# Designing a minibinder against a KEOPS complex subunit

The target was a KEOPS complex subunit from Caldiarchaeum subterraneum.

Target sequence: MPAPPANSVIKIFFEDAETAQTVYRSIKPDDKPLPKGLLVETSVEGSTITVSVDCSRGLASLLATVDDILRMAALSEKVYKTMKTTNI

Starting binder: LRERFRRLIRRFRRAMEEAAEEAPEEERPRIRRTGRVMAFLFEEAEGHPEAAEEVFKQMWEVMSPLEREKTRGVMEEMLEVQRKRLEELLAQ

Modelled complex:
């Protein structure tokens, strides 16, 4: 039995708009196609990034995708903060 | 030195794409996202070796053996170039 489609909308809140913009540029989708059954849309407004994920492969695949996106956003934020505190 | 760094970033992206092509289909989106984000962050961290080291530290432990195999050399070269770039900026 195929798993039912699943979707999620995630909002990620940042300290300020500059941080949100930098993280957005890092995690936004590129031109390469995603595999069948996976759609990811990313937007930024103010200090908030919104990620919309639609996954026809089911909930487990959706959660793995969300976890990966959140990990990349956290990495990007930490790197940006490191650059600001060591700005030379 | 800047041109060499950008060539190294392109090599890193190709190495991650090779890892994705050799990986199970279900792993490919994660590997490709990892490669894209890390390449972006290495480029943004030009001249900031501590930030470049943060990318390495955060990601190395969660990268698969295949990803590590494909990227180890180029990541080491990218970190070395960042340290040399900083030394040049401080000397001027």
């Amino acid at each position: 039995m195929p798993a039912p489609p699943a979707n999620s909308v995630i909002k990620i809140f940042f300290e300020d708009a500059e941080t949100a913009q930098t993280v957005y540029r890092s995690i936004k989708p590129d031109d390469k196609p995603l595999p069948k059954g996976l759609l990811v849309e990313t937007s930024v407004e103010g200090s908030t990034i919104t990620v919309s994920v639609d996954c026809s492969r089911g909930l487990a695949s959706l959660l793995a995708t969300v976890d990966d996106i959140l990990r990349m956003a956290a990495l990007s934020e930490k790197v940006y903060k490191t650059m600001k505190t060591t700005n030379i | 030195l800047r041109e060499r760094f950008r060539r190294l970033i392109r090599r890193f992206r190709r190495a991650m794409e090779e890892a994705a092509e050799e990986a199970p289909e279900e792993e490919r989106p994660r590997i490709r996202r990892t490669g894209r984000v890390m390449a972006f962050l290495f480029e943004e961290a030009e001249g900031h070796p501590e930030a470049a080291e943060e990318v390495f530290k955060q990601m190395w432990e969660v990268m698969s053996p295949l990803e590590r195999e494909k990227t180890r050399g180029v990541m080491e070269e990218m970190l070395e170039v960042q340290r040399k770039r900083l030394e040049e900026l401080l000397a001027q």

Every structure and binding effect described here was computed, and none was measured.

## The binder's second and third helices

The first design changed the starting binder, our initial reference, with F40→D and M59→H, and the target was predicted to be held far more weakly. F40, on helix 2, had rested against target R25 and S26, while M59, on helix 3, had packed on target M72 and L75. Neither replacement kept a steady contact, and binder E17 lost its salt bridge to target K32. Trading two hydrophobic side chains for polar ones plausibly cost packing, though either could have been mainly responsible.

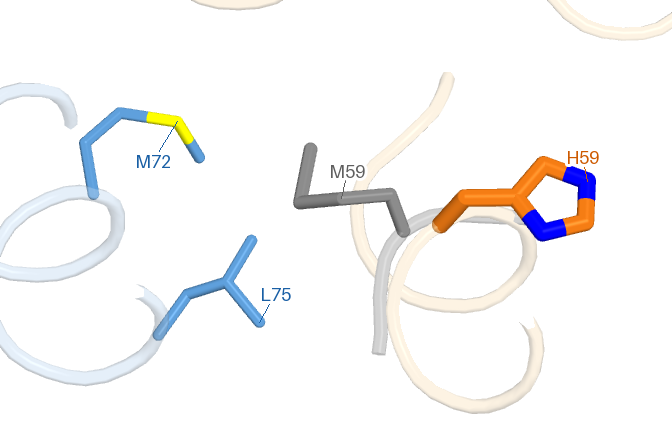
M59→H beside target M72 and L75, with the old side chain in gray, the new one in orange and target residues in blue. Here and below, any dashes link polar atoms that lie close in one sampled model; the text follows the consensus of the predictions, so the two can differ.

With E54→K and M59→F, both on helix 3, the modelled binder appeared to bind about as tightly as the reference. K54 gave up the glutamate's salt bridge to target K78 but still packed on K78 and V79, and also reached T82. F59 covered the same target residues as the methionine. The salt bridge looked dispensable, and the reference was kept.

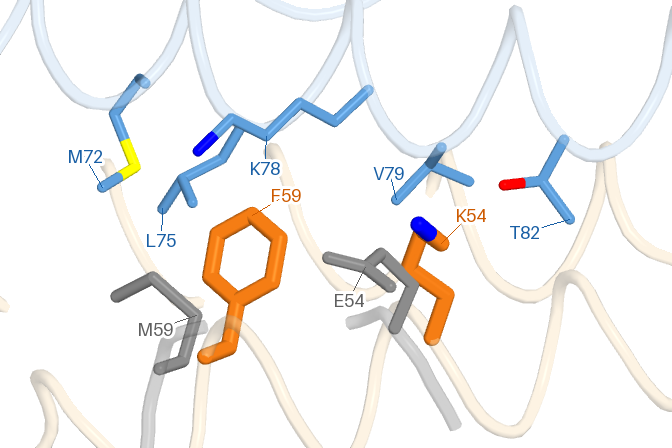
E54→K and M59→F with target M72, L75, K78, V79 and T82.

## The edges of the interface and the middle of helix 2

For L86→M, on the binder's fourth helix, predicted binding was essentially unchanged. The leucine had only grazed target I88, and the methionine found no steady partner, so little was probably at stake.

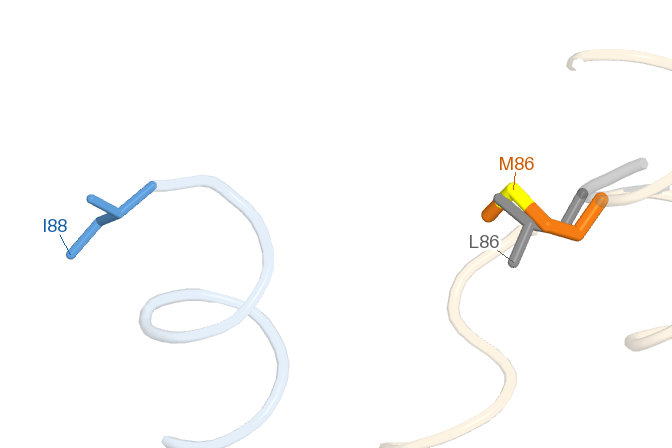
L86→M near target I88.

With E44→K, on helix 2, the computed complex seemed just as tightly bound. The glutamate had brushed target R25 and M83, whereas the lysine packed on M83, presumably through its hydrocarbon stem. Reversing the charge brought no clear gain or penalty, and E44 stayed.

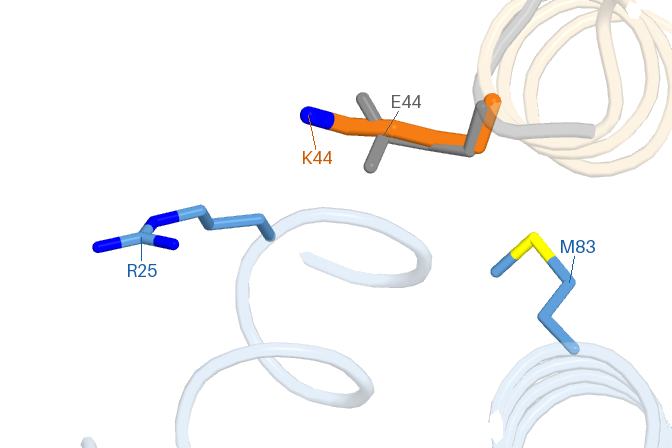
E44→K with target R25 and M83.

With V37→I and E44→R in place, predicted binding fell sharply. Isoleucine kept the valine's contact with target M72 and added I27, while R44 brought a positive charge close to target R25. Binder R33 slipped off M72, E54 left target V79, and the E17 salt bridge disappeared. Crowding at 37 or repulsion at 44 could have been responsible, although the tolerated lysine showed that a positive charge at 44 was not enough by itself.

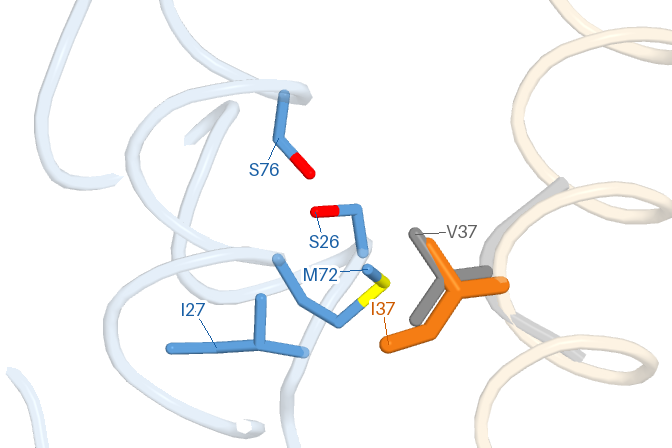
V37→I among target S26, I27, M72 and S76.

V37→D on its own was predicted to impair binding severely. The aspartate still touched target M72, but binder R33 lost its packing on I69 and M72, and the E17 salt bridge broke. Binder R36 also ended up near the like charge of target K32. A carboxylate is costly to strip of water, and setting one against a methionine probably unsettled this stretch of helix 2.

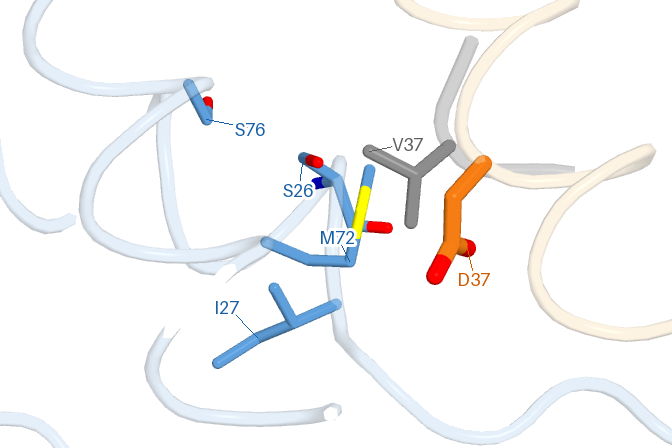
V37→D among target S26, I27, M72 and S76.

## Along the target's loop

Should P29→Y and L90→M be adopted, the calculations said, the target would be held about equally tightly. Near the start of helix 2, the tyrosine kept the proline's contacts with target P35 and L38 and added L34. On helix 4, M90 lost the leucine's faint touch on target I88. Other contacts came and went, including the E17 salt bridge, whose loss here suggested it was not essential. Neither change was kept.

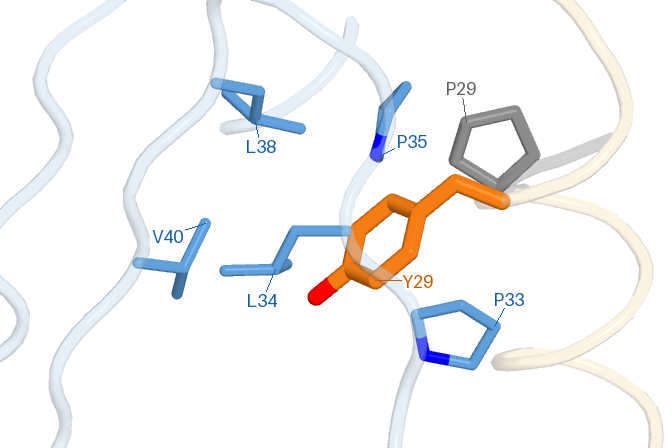
P29→Y with target P33, L34, P35, L38 and V40.

With R36→Y, on helix 2, the binder appeared just as tightly bound in the model. Arginine had formed a salt bridge with target D30 and a hydrogen bond to the backbone of K28. Tyrosine packed on both residues and bonded to the backbone of target R25 instead. One set of interactions seemed to substitute for the other, and R36 remained.

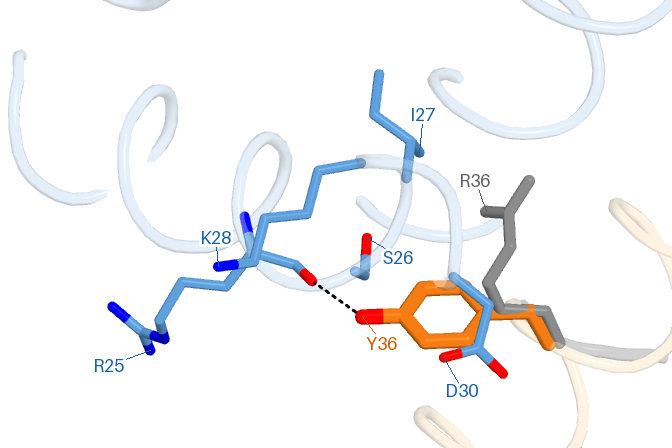
R36→Y with target R25, S26, I27, K28 and D30.

## Around the target's C-terminal end

For E50→Q and W60→F, both on helix 3, predicted binding improved over the reference. E50 had only skimmed target T82 and T86, but glutamine packed on T86 and I88, and its backbone formed a hydrogen bond with that of I88. Neither aromatic residue at 60 had a steady target contact. Elsewhere, binder P49 gained target I88 and M38 gained L75, while M59 drew away from M72 and L75.

A closer fit to the target's tail may have helped, but so might an indirect effect of the smaller ring at 60. This design became the reference, carrying both changes forward.

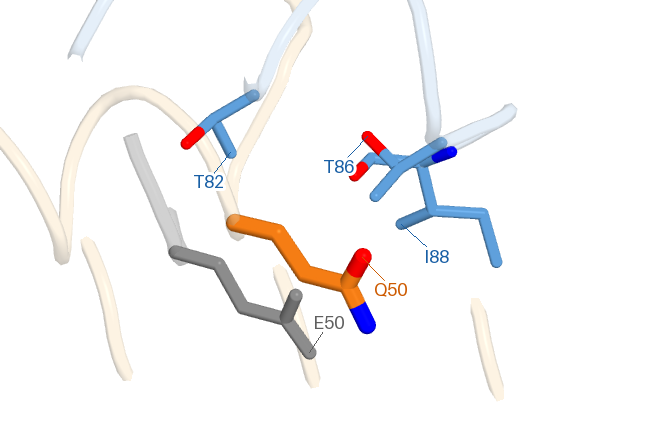
E50→Q with target T82, T86 and I88.

With A45→L added on helix 2, the modelled complex seemed more tightly bound. Alanine had hardly reached target M83, whereas leucine packed against it, and binder E44 joined in. Q50 exchanged its backbone bond with target I88 for a hydrogen bond to the backbone of T86, and E54 shifted from target V79 to T82. The longer hydrophobic side chain probably filled spare room beside the methionine. This design became the new reference.

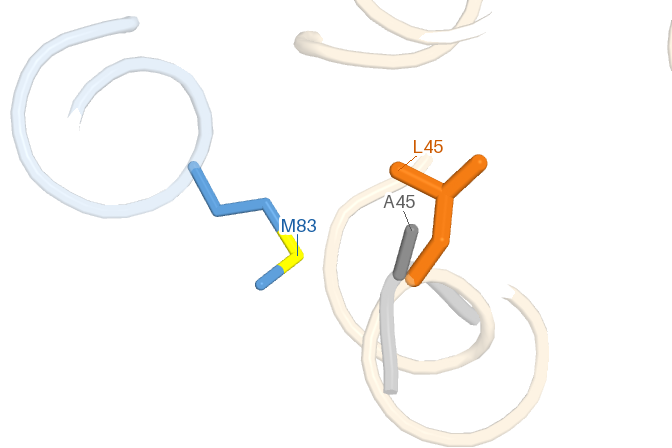
A45→L beside target M83.

## The faces of helices 2 and 3

With F40→H, computed binding stayed level. Histidine lay against target R25 and S26 just as phenylalanine had, which aspartate had not done in the first design. A flat ring, even a fairly polar one, seemed sufficient for this surface. The reference kept F40.

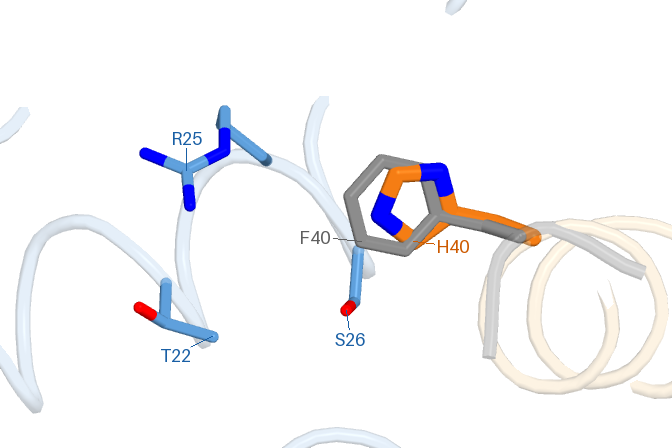
F40→H with target T22, R25 and S26.

Q50→E together with M59→L made no real difference to predicted binding. Glutamate still packed on target T86 and I88 but lost N87 and the hydrogen bond to T86, as fits a side chain with no hydrogen to donate. Leucine packed on target L75, which M59 now only grazed, while binder M38 lost that contact. Either the glutamine mattered little or the leucine offset its loss, and the reference stood.

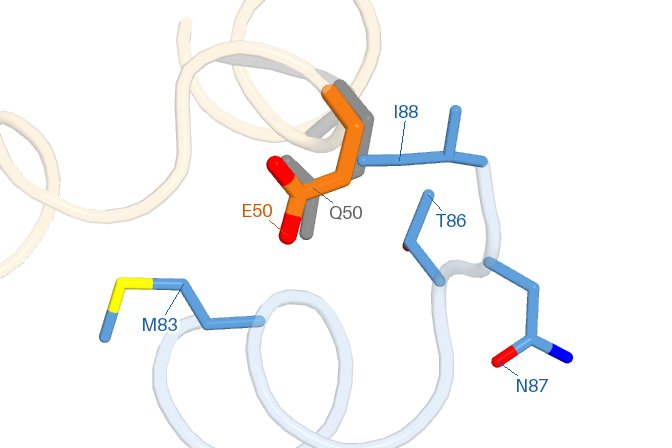
Q50→E with target M83, T86, N87 and I88.

Were V55→I adopted on helix 3, the target would be expected to be held about as tightly. Isoleucine kept the valine's packing on target V79 and T82 and extended to M83, while binder A51 picked up T86. There was apparently room for the extra carbon but no clear reward, so valine stayed.

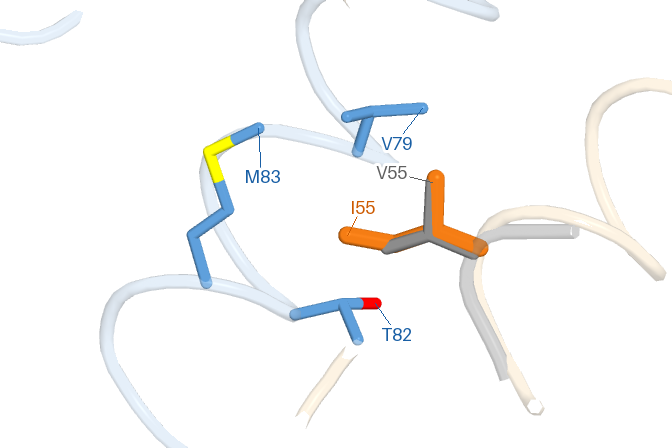
V55→I with target V79, T82 and M83.

With Q50→L and M59→Q, the binder was predicted to bind much less tightly. Leucine packed on target T86 and I88 without the glutamine's hydrogen bond or its contact with N87, and Q59 packed on target L75. Binder V37 lost target S26, M38 lost L75, and Q58 moved its hydrogen bond from T82 to K78.

Glutamate at 50 had given up the same contacts without harm, so that loss was an unlikely explanation by itself. A polar amide against L75, or a greasy side chain beside the target's tail, may have disturbed the fit, but the two could not be separated.

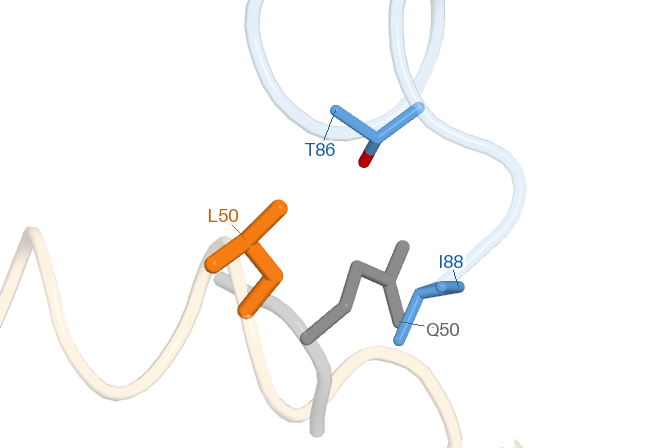
Q50→L with target T86 and I88, the old binder laid onto the new pose.

For Q50→E paired with F60→K, computed binding held steady. Glutamate again kept its packing on target T86 and I88 without the hydrogen bond, and lysine, like phenylalanine, made no steady target contact. Neither Q50 nor F60 therefore looked indispensable once L45 was present, which left the source of their earlier joint gain uncertain. The reference was retained.

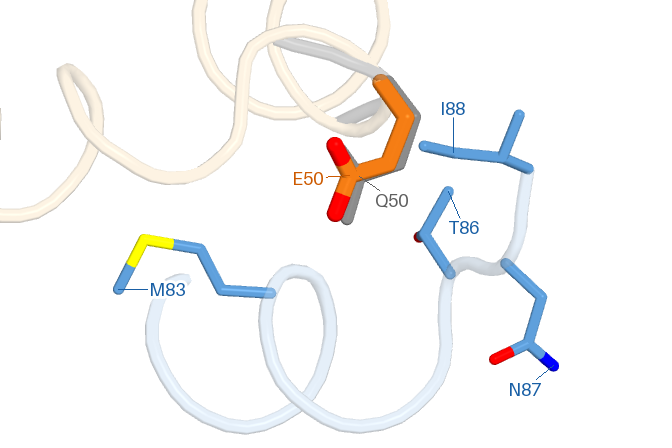
Q50→E near target M83, T86, N87 and I88.

With Q58→T, on helix 3, the predicted complex seemed just as tightly bound. The shorter threonine still packed on target K78 but lost the glutamine's hydrogen bond to T82. That bond may have been worth little more than bonding to water, and the change was not kept.

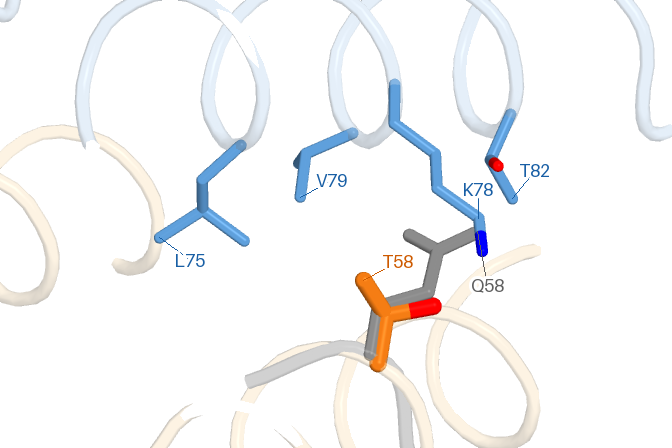
Q58→T with target L75, K78, V79 and T82.

With E54→V in place, modelled binding stayed level. Valine packed on target T82 as the glutamate had. Along with the earlier lysine, this suggested that position 54 needed no particular charge. The reference stayed as it was.

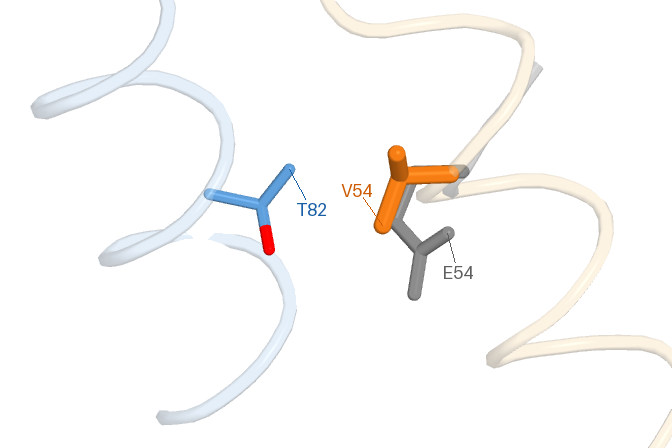
E54→V beside target T82.

## What the target wants from a binder

The best design carried A45→L, E50→Q and W60→F. It was predicted to bind far better than the starting binder, with a confidently modelled interface.

Final binder: LRERFRRLIRRFRRAMEEAAEEAPEEERPRIRRTGRVMAFLFEELEGHPQAAEEVFKQMFEVMSPLEREKTRGVMEEMLEVQRKRLEELLAQ

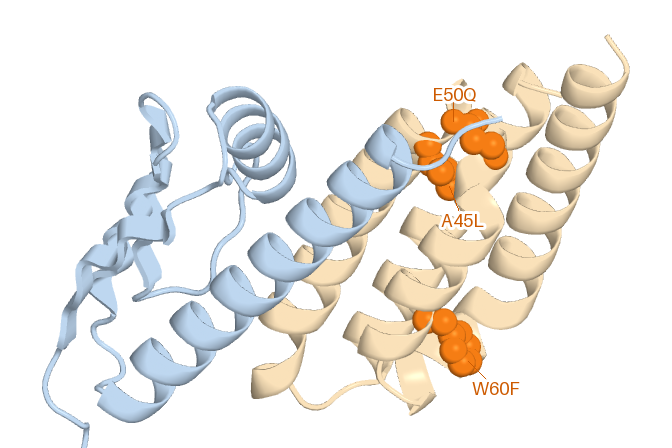
The final complex, with the target in pale blue, the binder in pale orange and the side chains that differ from the start as orange spheres.

The predictions favored hydrophobic cover for the target's helical strip of M72, L75, V79 and M83, supplied by binder V37, M38, L41, L45, V55 and V62. Leucine at 45, against M83, was the only change shown to help on its own. Valine was the safest choice at 37, while 55 accepted valine or isoleucine.

Around that strip, the models were content with a ring at 40, phenylalanine or histidine, against target R25 and S26, and with glutamine or glutamate at 50 against the tail. Methionine, phenylalanine and leucine were all tolerated at 59, near target L75. Binder R33 formed a salt bridge with target D68 in both the starting and final models, but was never varied. Positions 29, 36, 54, 58, 60, 86 and 90 looked permissive for the residues tried.

The clearest thing to avoid was aspartate at 37. Large predicted losses also came from D40 with H59, I37 with R44, and L50 with Q59. None of those pairs was taken apart, though two of them put a polar side chain at 59. Overall, the predictions favored preserving the hydrophobic center and filling the space beside target M83, while rearranging polar contacts at the rim generally changed little.